# Shaping a nanobody against a cupin protein

A histidine on one of the target's loops sits among two tyrosines, a tryptophan and several other side chains of a 116-residue nanobody. The target is a quercetin dioxygenase-like cupin family protein from Actinomycetes, and the nanobody meets it with its framework and all three binding loops, CDR1 to CDR3.

Target sequence: MDKKSLTAVARQQLKLAATATSGRSSQTLYGGHTHSLRQTVIALTAGQSLAEHENPGEATLQVLTGTLTVISGVNEWKGSPGDLLVVPAARHSVKAIDDVVFLLTVAK

Starting nanobody: EVQLVESGGGLVQPGRSLTLSCAASGFTFEDSYSGWYRQAPGKQRELVAAIMFEFTEYADSVKGRFTISRDNAKNSIYLQMNSLRPEDTALYYCAAERISSNTDYWGQGTQVTVSS

This is the structural model for those sequences.
Amino acid sequence: MDKKSLTAVARQQLKLAATATSGRSSQTLYGGHTHSLRQTVIALTAGQSLAEHENPGEATLQVLTGTLTVISGVNEWKGSPGDLLVVPAARHSVKAIDDVVFLLTVAK
Amino acid sequence: EVQLVESGGGLVQPGRSLTLSCAASGFTFEDSYSGWYRQAPGKQRELVAAIMFEFTEYADSVKGRFTISRDNAKNSIYLQMNSLRPEDTALYYCAAERISSNTDYWGQGTQVTVSS
Repeated sequence: MDKKSLTAVARQQLKLAATATSGRSSQTLYGGHTHSLRQTVIALTAGQSLAEHENPGEATLQVLTGTLTVISGVNEWKGSPGDLLVVPAARHSVKAIDDVVFLLTVAK
Repeated sequence: EVQLVESGGGLVQPGRSLTLSCAASGFTFEDSYSGWYRQAPGKQRELVAAIMFEFTEYADSVKGRFTISRDNAKNSIYLQMNSLRPEDTALYYCAAERISSNTDYWGQGTQVTVSS
């Protein structure tokens, strides 16, 4: 049984994001293109974003530290540590309000 | 429509190098989880290398020999394969998905054959 500390991963990813050229970092903890499930920890430094796109299936976003906004059209949803957000199927983007780490779960 | 088009495969002798390329249309690699997979006859498709942002991961069997990279201006990812071995013979696929989306896109594959 594999075990990963999300707290430890989040701290590491924040450090990596702070020194990364894009201000962003990631680590896939489970899955990939050949699995039915993907779980990826993503860190964004304040003001960084993920580009807008559609999600035709099921995905969730768990905020581990910091704060973010998910934006879809005129709607936005703020996330704080401990929040779980259901990723909308419509086109959406994610923007860091401050330095943020979240766990993205995608069902394929 | 999303299309991923691989190129650069071929027949090479052991110890030589090849560079695979994958160009995308209708899809942007910059904000994606993307990579290279390979499938030898009778085997399951396996991860070779993946990239998200500037962070990479590799299968143990290719670590130190293969390098994945992304050129955002050309909207392409690459696989530099050095010190090729006969066991690297496979059909190599480019694969990608948007980070917060569940849709996988796959290319048609490019054959790499390593033999004397």

Every structure and mutation effect here is inferred by computation, and none is measured. Residues are numbered sequentially along each chain, without an antibody numbering scheme. Each variant is made from the current lead, the best design so far, and compared with it. Mutations are always in the binder.

## The polar contacts of the three loops

Q: Would the Asp31Tyr variant be preferred over the starting design for engaging the target?

A: No, the starting design is predicted to bind far better. Asp31 in CDR1 forms a salt bridge with target Arg24 and rests against target Ala51. The variant cannot be placed reliably on the target, so its contacts are unknown, but losing the charge pair is a likely cause.

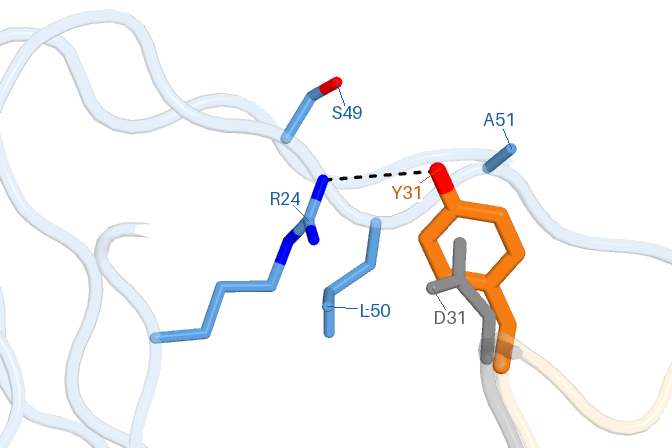
Asp31Tyr near target Arg24 and Ala51, with the old side chain in gray, the new one in orange and target residues in blue. In every panel, a dashed line is a polar contact in that particular model; the description keeps to bonds found in a majority of the models.

Q: Can I order Asp104Tyr without worrying about losing binding?

A: No, predicted binding drops. Asp104 in CDR3 lies against target His33 and Lys108 and pairs with the lysine's positive charge. The tyrosine variant has no trustworthy docked position. A bulky neutral ring is presumably a poor substitute for an acid here.

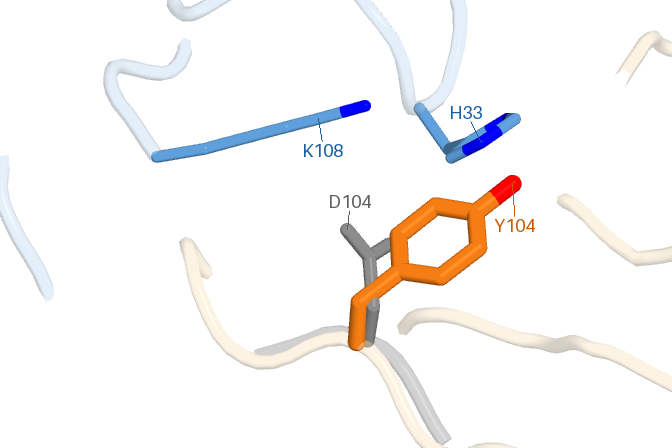
Asp104Tyr beside target His33 and Lys108.

Q: Would the Glu54His variant bind the target less well than the current lead?

A: Yes, it is predicted to bind far less well. Binder Glu54, in CDR2, hydrogen bonds to the backbone of target Thr21 and Ser22 and to the serine's side chain. With histidine the binding geometry is uncertain. A carboxylate can accept several hydrogen bonds at once, which the ring probably cannot match.

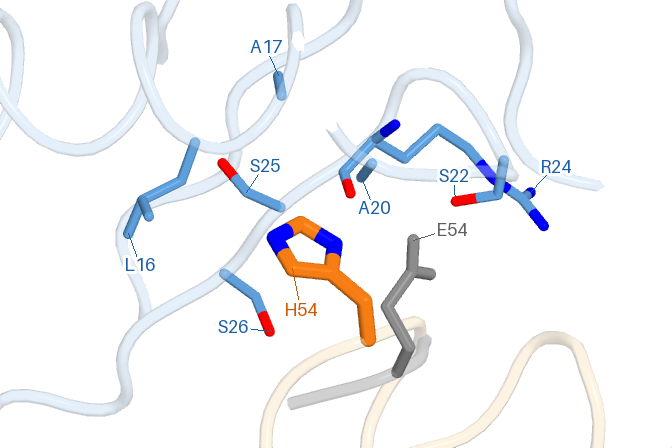
Glu54His, laid onto the earlier design's pose, near target Ala20, Ser22 and Arg24.

## CDR3 and the target's hydrophobic strand residues

Q: After Ile99Met, how well does this binder bind?

A: Its predicted binding is about the same, so the lead keeps isoleucine. Both residues touch target Leu50 and hydrogen bond through their backbone to target Arg38. Methionine also reaches target Ile42, though the cost of ordering a more flexible side chain may cancel that gain.

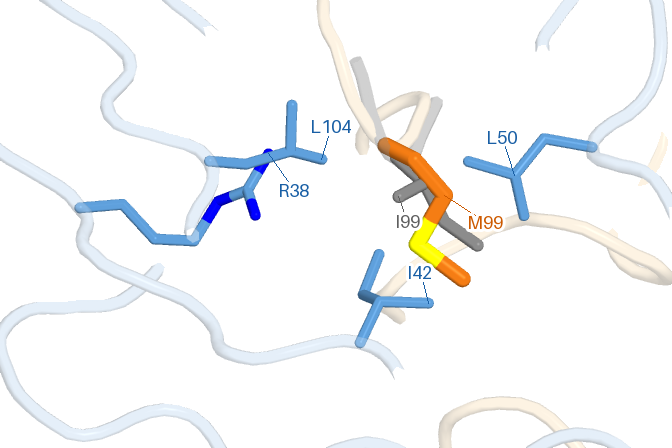
Ile99Met among target Arg38, Ile42, Leu50 and Leu104.

Q: Would the Ser101Arg variant be preferred over the current lead?

A: No, the lead is expected to bind better. Binder Ser101 hydrogen bonds to the backbone of target Glu54, whereas the arginine variant yields no dependable arrangement. The long, charged side chain may not fit where a small hydroxyl approaches the target's main chain.

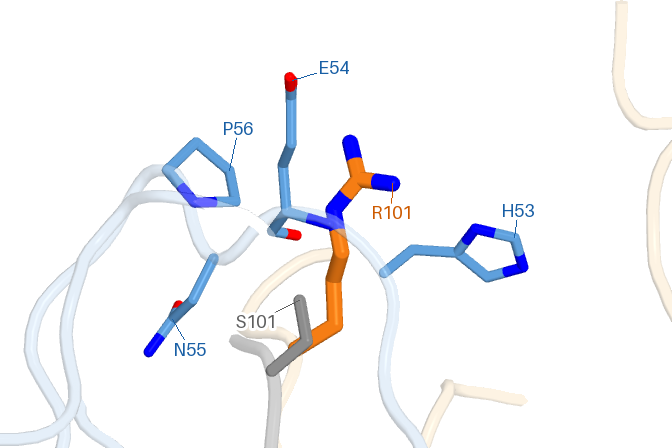
Ser101Arg beside the target loop from His53 to Pro56.

Q: Can I order Ser100Thr without risking a loss of binding?

A: Yes, binding is predicted to improve, and this variant becomes the current lead. Like serine, threonine hydrogen bonds to target His53 and His92 and touches target Leu104. Elsewhere, binder Asn102 and Asp104 lose their packing against target Lys108. The contacts do not explain the gain, although the added methyl group may fill space or steady the hydroxyl.

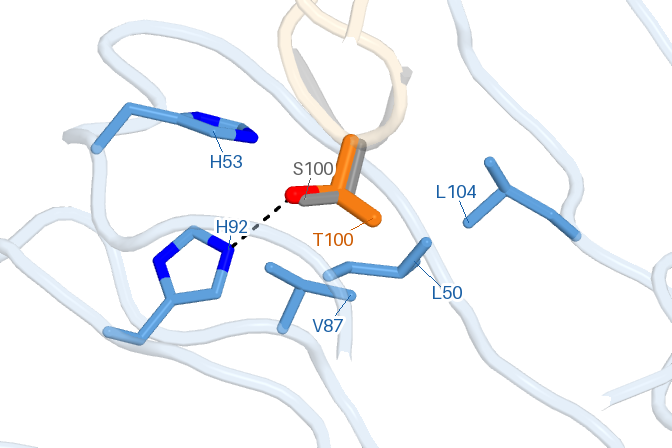
Ser100Thr among target His53, His92 and Leu104.

Q: Would the Phe53Thr variant bind less well than the current lead?

A: Yes, the predicted loss is large. Phe53 in CDR2 spreads across target Arg24, Ser25, Ser26, Ile42 and Leu50. No convincing complex emerges with threonine, which is probably too small to cover this broad, partly hydrophobic patch.

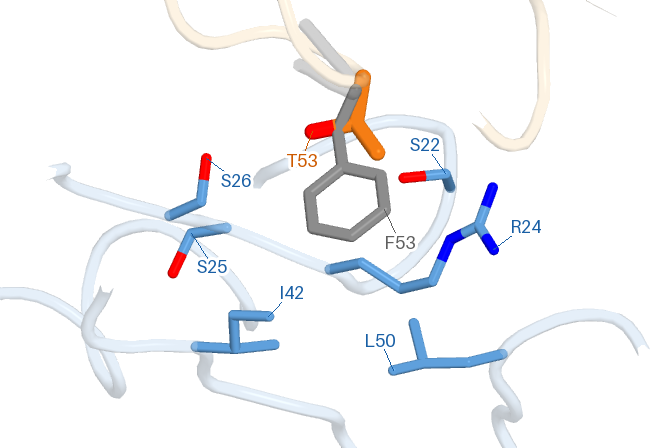
Phe53Thr, laid onto the earlier design's pose, near target Arg24, Ser26, Ile42 and Leu50.

## Around the target's histidines and basic residues

Q: After Glu97Ser, how well does the nanobody bind?

A: Better than before, according to the prediction, so the mutation joins Ser100Thr in the lead. Glu97 in CDR3 lies against target His33 and Arg38 and forms salt bridges with target Arg38 and Lys108. Serine makes just a hydrogen bond to that arginine. Meanwhile, binder Tyr33 gains contact with target Gly32, binder Asn102 regains target Lys108, and binder Ser101 loses its bond to target Glu54. The glutamate may crowd its neighbours, or cost more to strip of water than its salt bridges repay.

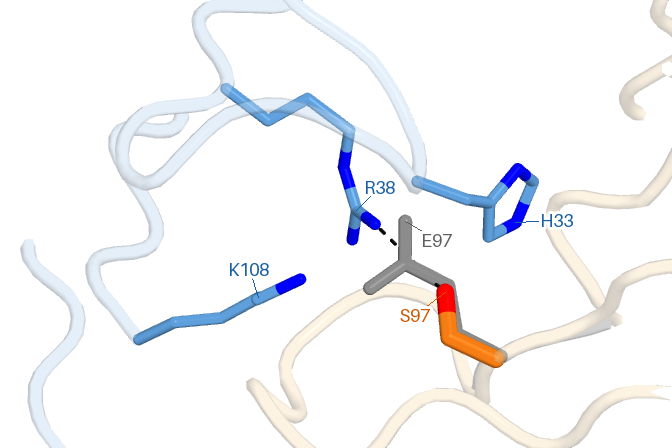
Glu97Ser beside target His33, Arg38 and Lys108.

Q: Would the Tyr33Phe variant be preferred for engaging the target?

A: No, neither design is predicted to bind better, and tyrosine stays. Either ring at this CDR1 position sits against target Gly32, His33 and Arg38, with a backbone hydrogen bond to the histidine. Binder Glu54 loses its bond to target Thr21 at no evident cost. The tyrosine hydroxyl appears dispensable.

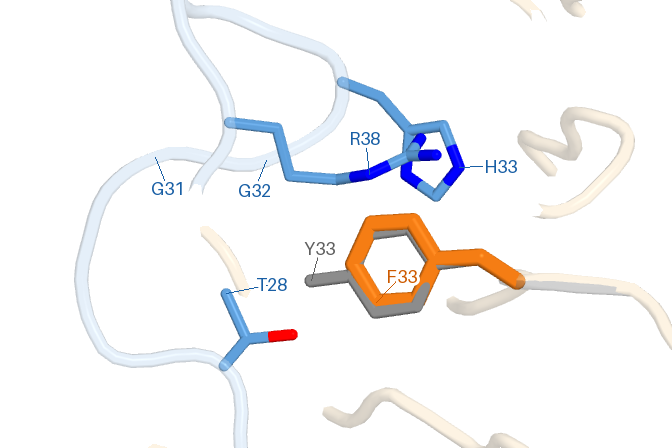
Tyr33Phe near target Gly32, His33 and Arg38.

Q: Can I order Thr100Asn without worrying about losing binding?

A: No, binding is expected to drop. Binder Thr100 hydrogen bonds to target His53 and His92 and touches target Leu104. Asparagine keeps the bond to His92, but only leans on His53 and leaves the leucine. Several packing contacts disappear elsewhere, although binder Arg98 gains a backbone bond to target Arg38. This partly hydrophobic site seems to suit a compact hydroxyl side chain better than an amide.

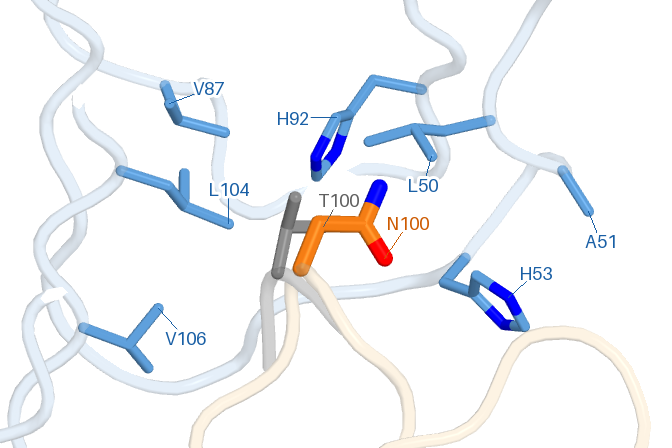
Thr100Asn among target His53, His92 and Leu104.

Q: Would the Asp104Glu variant bind less well than the current lead?

A: No, it is predicted to bind about as well, and the lead keeps aspartate. Glutamate preserves the contact with target His33 and the salt bridge to target Lys108, and adds packing against the lysine. Neighbouring contacts show both gains and losses. Taken with Asp104Tyr, this suggests that charge matters more here than exact length.

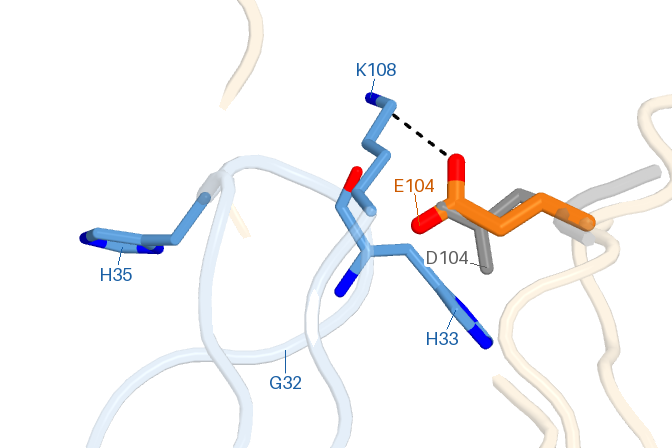
Asp104Glu beside target His33 and Lys108.

Q: After Asn102Asp, how well does this binder bind?

A: It is predicted to bind less well than before. Asn102 in CDR3 hydrogen bonds to the backbone of target Gly57 and Ala107. Aspartate keeps its contacts with target Gly57 and Lys108 and makes a backbone bond to target Asn55, but loses the alanine entirely. The likely reason is that an amide can donate hydrogen bonds to backbone carbonyls, while a carboxylate cannot.

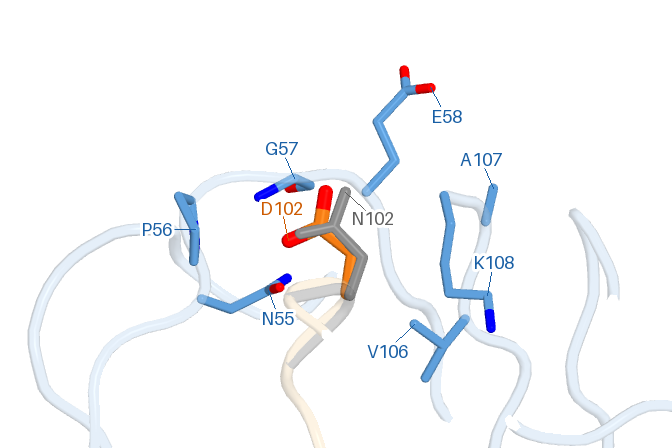
Asn102Asp near target Asn55, Gly57, Ala107 and Lys108.

## CDR2 and the target's serine-rich stretch

Q: Would the Phe55Ser variant be preferred over the current lead?

A: Yes, it is predicted to bind better, and it is carried forward with Ser100Thr and Glu97Ser. Binder Phe55 rests on target Leu16, Ala20 and Ser25. Serine instead touches target Ser26 and hydrogen bonds to its backbone. Binder Thr100 and Ser101 also gain backbone bonds to target Asn55 and Arg38 respectively, while a few other contacts lapse. A small polar residue may let the nanobody settle more comfortably against the strand.

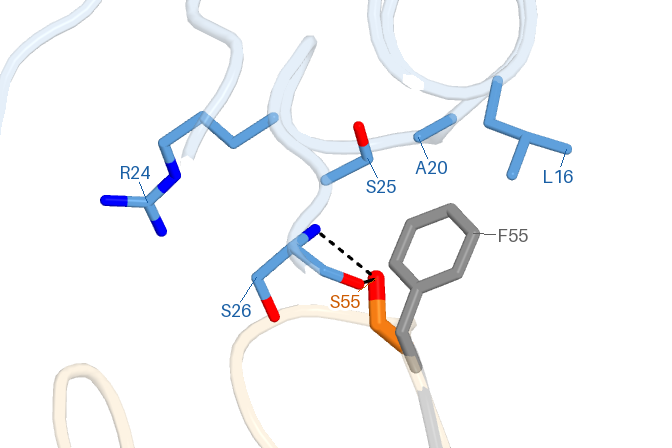
Phe55Ser near target Leu16, Ala20, Ser25 and Ser26.

Q: Can I order Glu54Trp without risking a loss of binding?

A: No, predicted binding falls sharply. Binder Glu54 hydrogen bonds to both the backbone and side chain of target Ser22, which tryptophan merely grazes. Binder Thr100 also loses its bond to target Asn55. As with histidine, a ring seems unable to replace the carboxylate's hold on this loop.

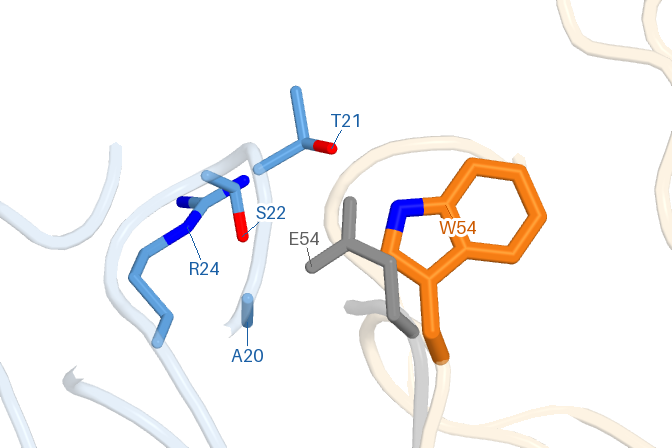
Glu54Trp beside target Ala20, Thr21 and Ser22.

Q: Would the Met52His variant bind less well than the current lead?

A: Yes, its computed binding is far weaker. Binder Met52 lies across target Ser26, Thr40 and Ile42. Histidine gains a hydrogen bond to the serine but gives up the other two residues. Among other shifts, binder Phe53 loses target Ile42 and binder Ser55 stops packing against target Ser26. Flexible, nonpolar methionine probably follows this surface better than a rigid polar ring.

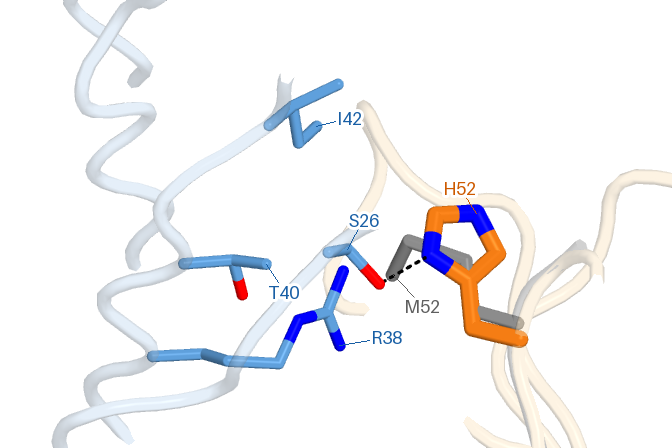
Met52His near target Ser26, Thr40 and Ile42.

## The start of CDR3 and the side of CDR2

Q: After Arg98Thr, how well does the nanobody bind?

A: About as well as before in the prediction, so arginine stays. Binder Arg98 rests against target His53, whereas threonine only brushes target Arg38. Binder Thr100 also loses its hydrogen bonds to target His53. Those contacts may therefore be less important than they look, and the lost histidine bond alone may not explain Thr100Asn.

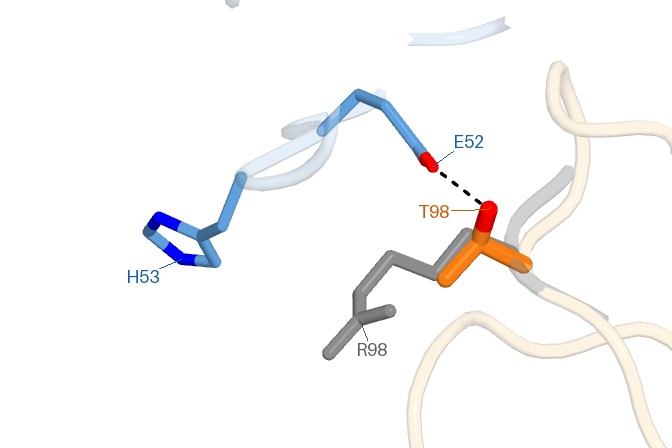
Arg98Thr beside target Glu52 and His53.

Q: Would the Ala95Asn variant be preferred for engaging the target?

A: No, the current lead is predicted to bind better. Binder Ala95 touches target His33, while asparagine finds no lasting contact. Binder Tyr33 also loses its hold on target Gly32 and His33, and new contacts from binder Arg45 and Ser101 apparently do not compensate. The larger side chain probably disturbs the close fit around the histidine.

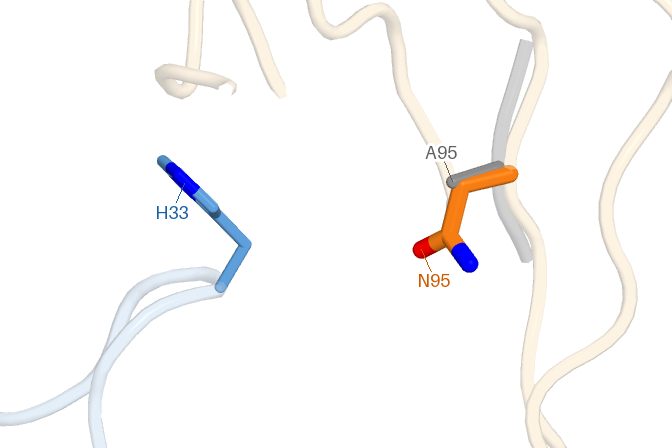
Ala95Asn beside target His33.

Q: Can I order Ser55His without worrying about losing binding?

A: No, binding is expected to drop steeply. Histidine still touches target Ser26 but lacks the hydrogen bond that binder Ser55 makes to its backbone. Serine outranks both phenylalanine and histidine here, which points to small size, that hydrogen bond, or both.

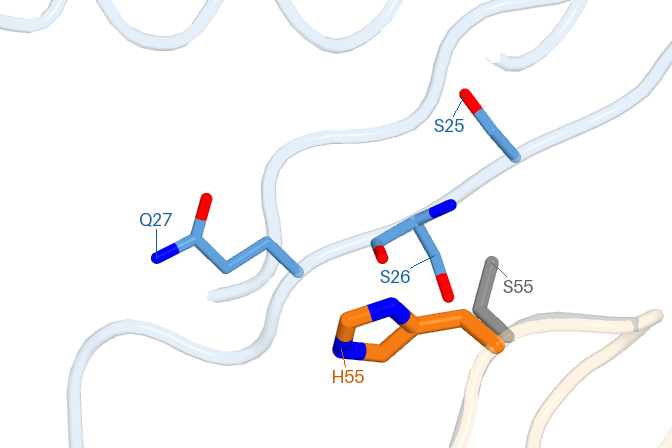
Ser55His beside target Ser25, Ser26 and Gln27.

## The whole interface

The best design overall carries Phe55Ser, Glu97Ser and Ser100Thr. It is predicted to bind far better than the starting nanobody, and its interface is modelled with confidence.

Final nanobody: EVQLVESGGGLVQPGRSLTLSCAASGFTFEDSYSGWYRQAPGKQRELVAAIMFESTEYADSVKGRFTISRDNAKNSIYLQMNSLRPEDTALYYCAASRITSNTDYWGQGTQVTVSS

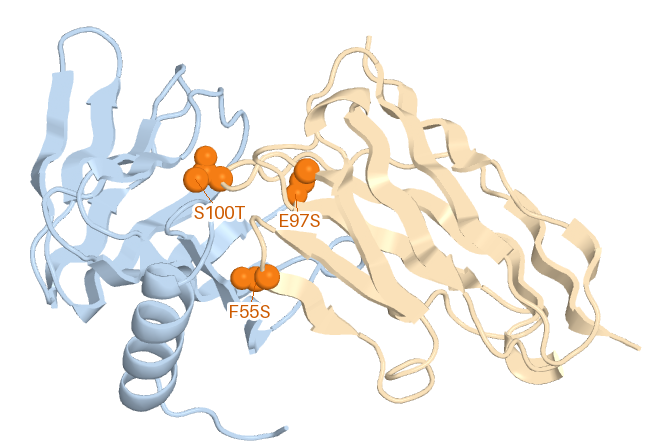
The final complex, with the target in pale blue, the binder in pale orange and the side chains that differ from the start as orange spheres.

The predictions favor acidic side chains at binder positions 31, 54 and 104, facing target Arg24, Ser22 and Lys108 respectively, with either acid serving at 104. They also favor binder Met52 and Phe53 as nonpolar cover for the strands around target Ile42. Target His33 appears best accommodated by a small binder Ala95 and an aromatic ring at binder position 33. Framework Tyr37 and Trp106 complete that enclosure, though no variant tests them.

Small hydroxyl side chains are preferred at several binder positions: serine at 55, 97 and 101, and threonine at 100. Position 102 does better with an amide than an acid, while 98 tolerates threonine and 99 tolerates methionine.

The predictions argue against replacing the three favored acids with rings, shrinking binder Phe53, putting a polar ring at 52, or adding bulk at 55, 95 or 101. They also caution against judging a residue by its contacts alone, since serine at 97 is preferred over a glutamate that forms salt bridges.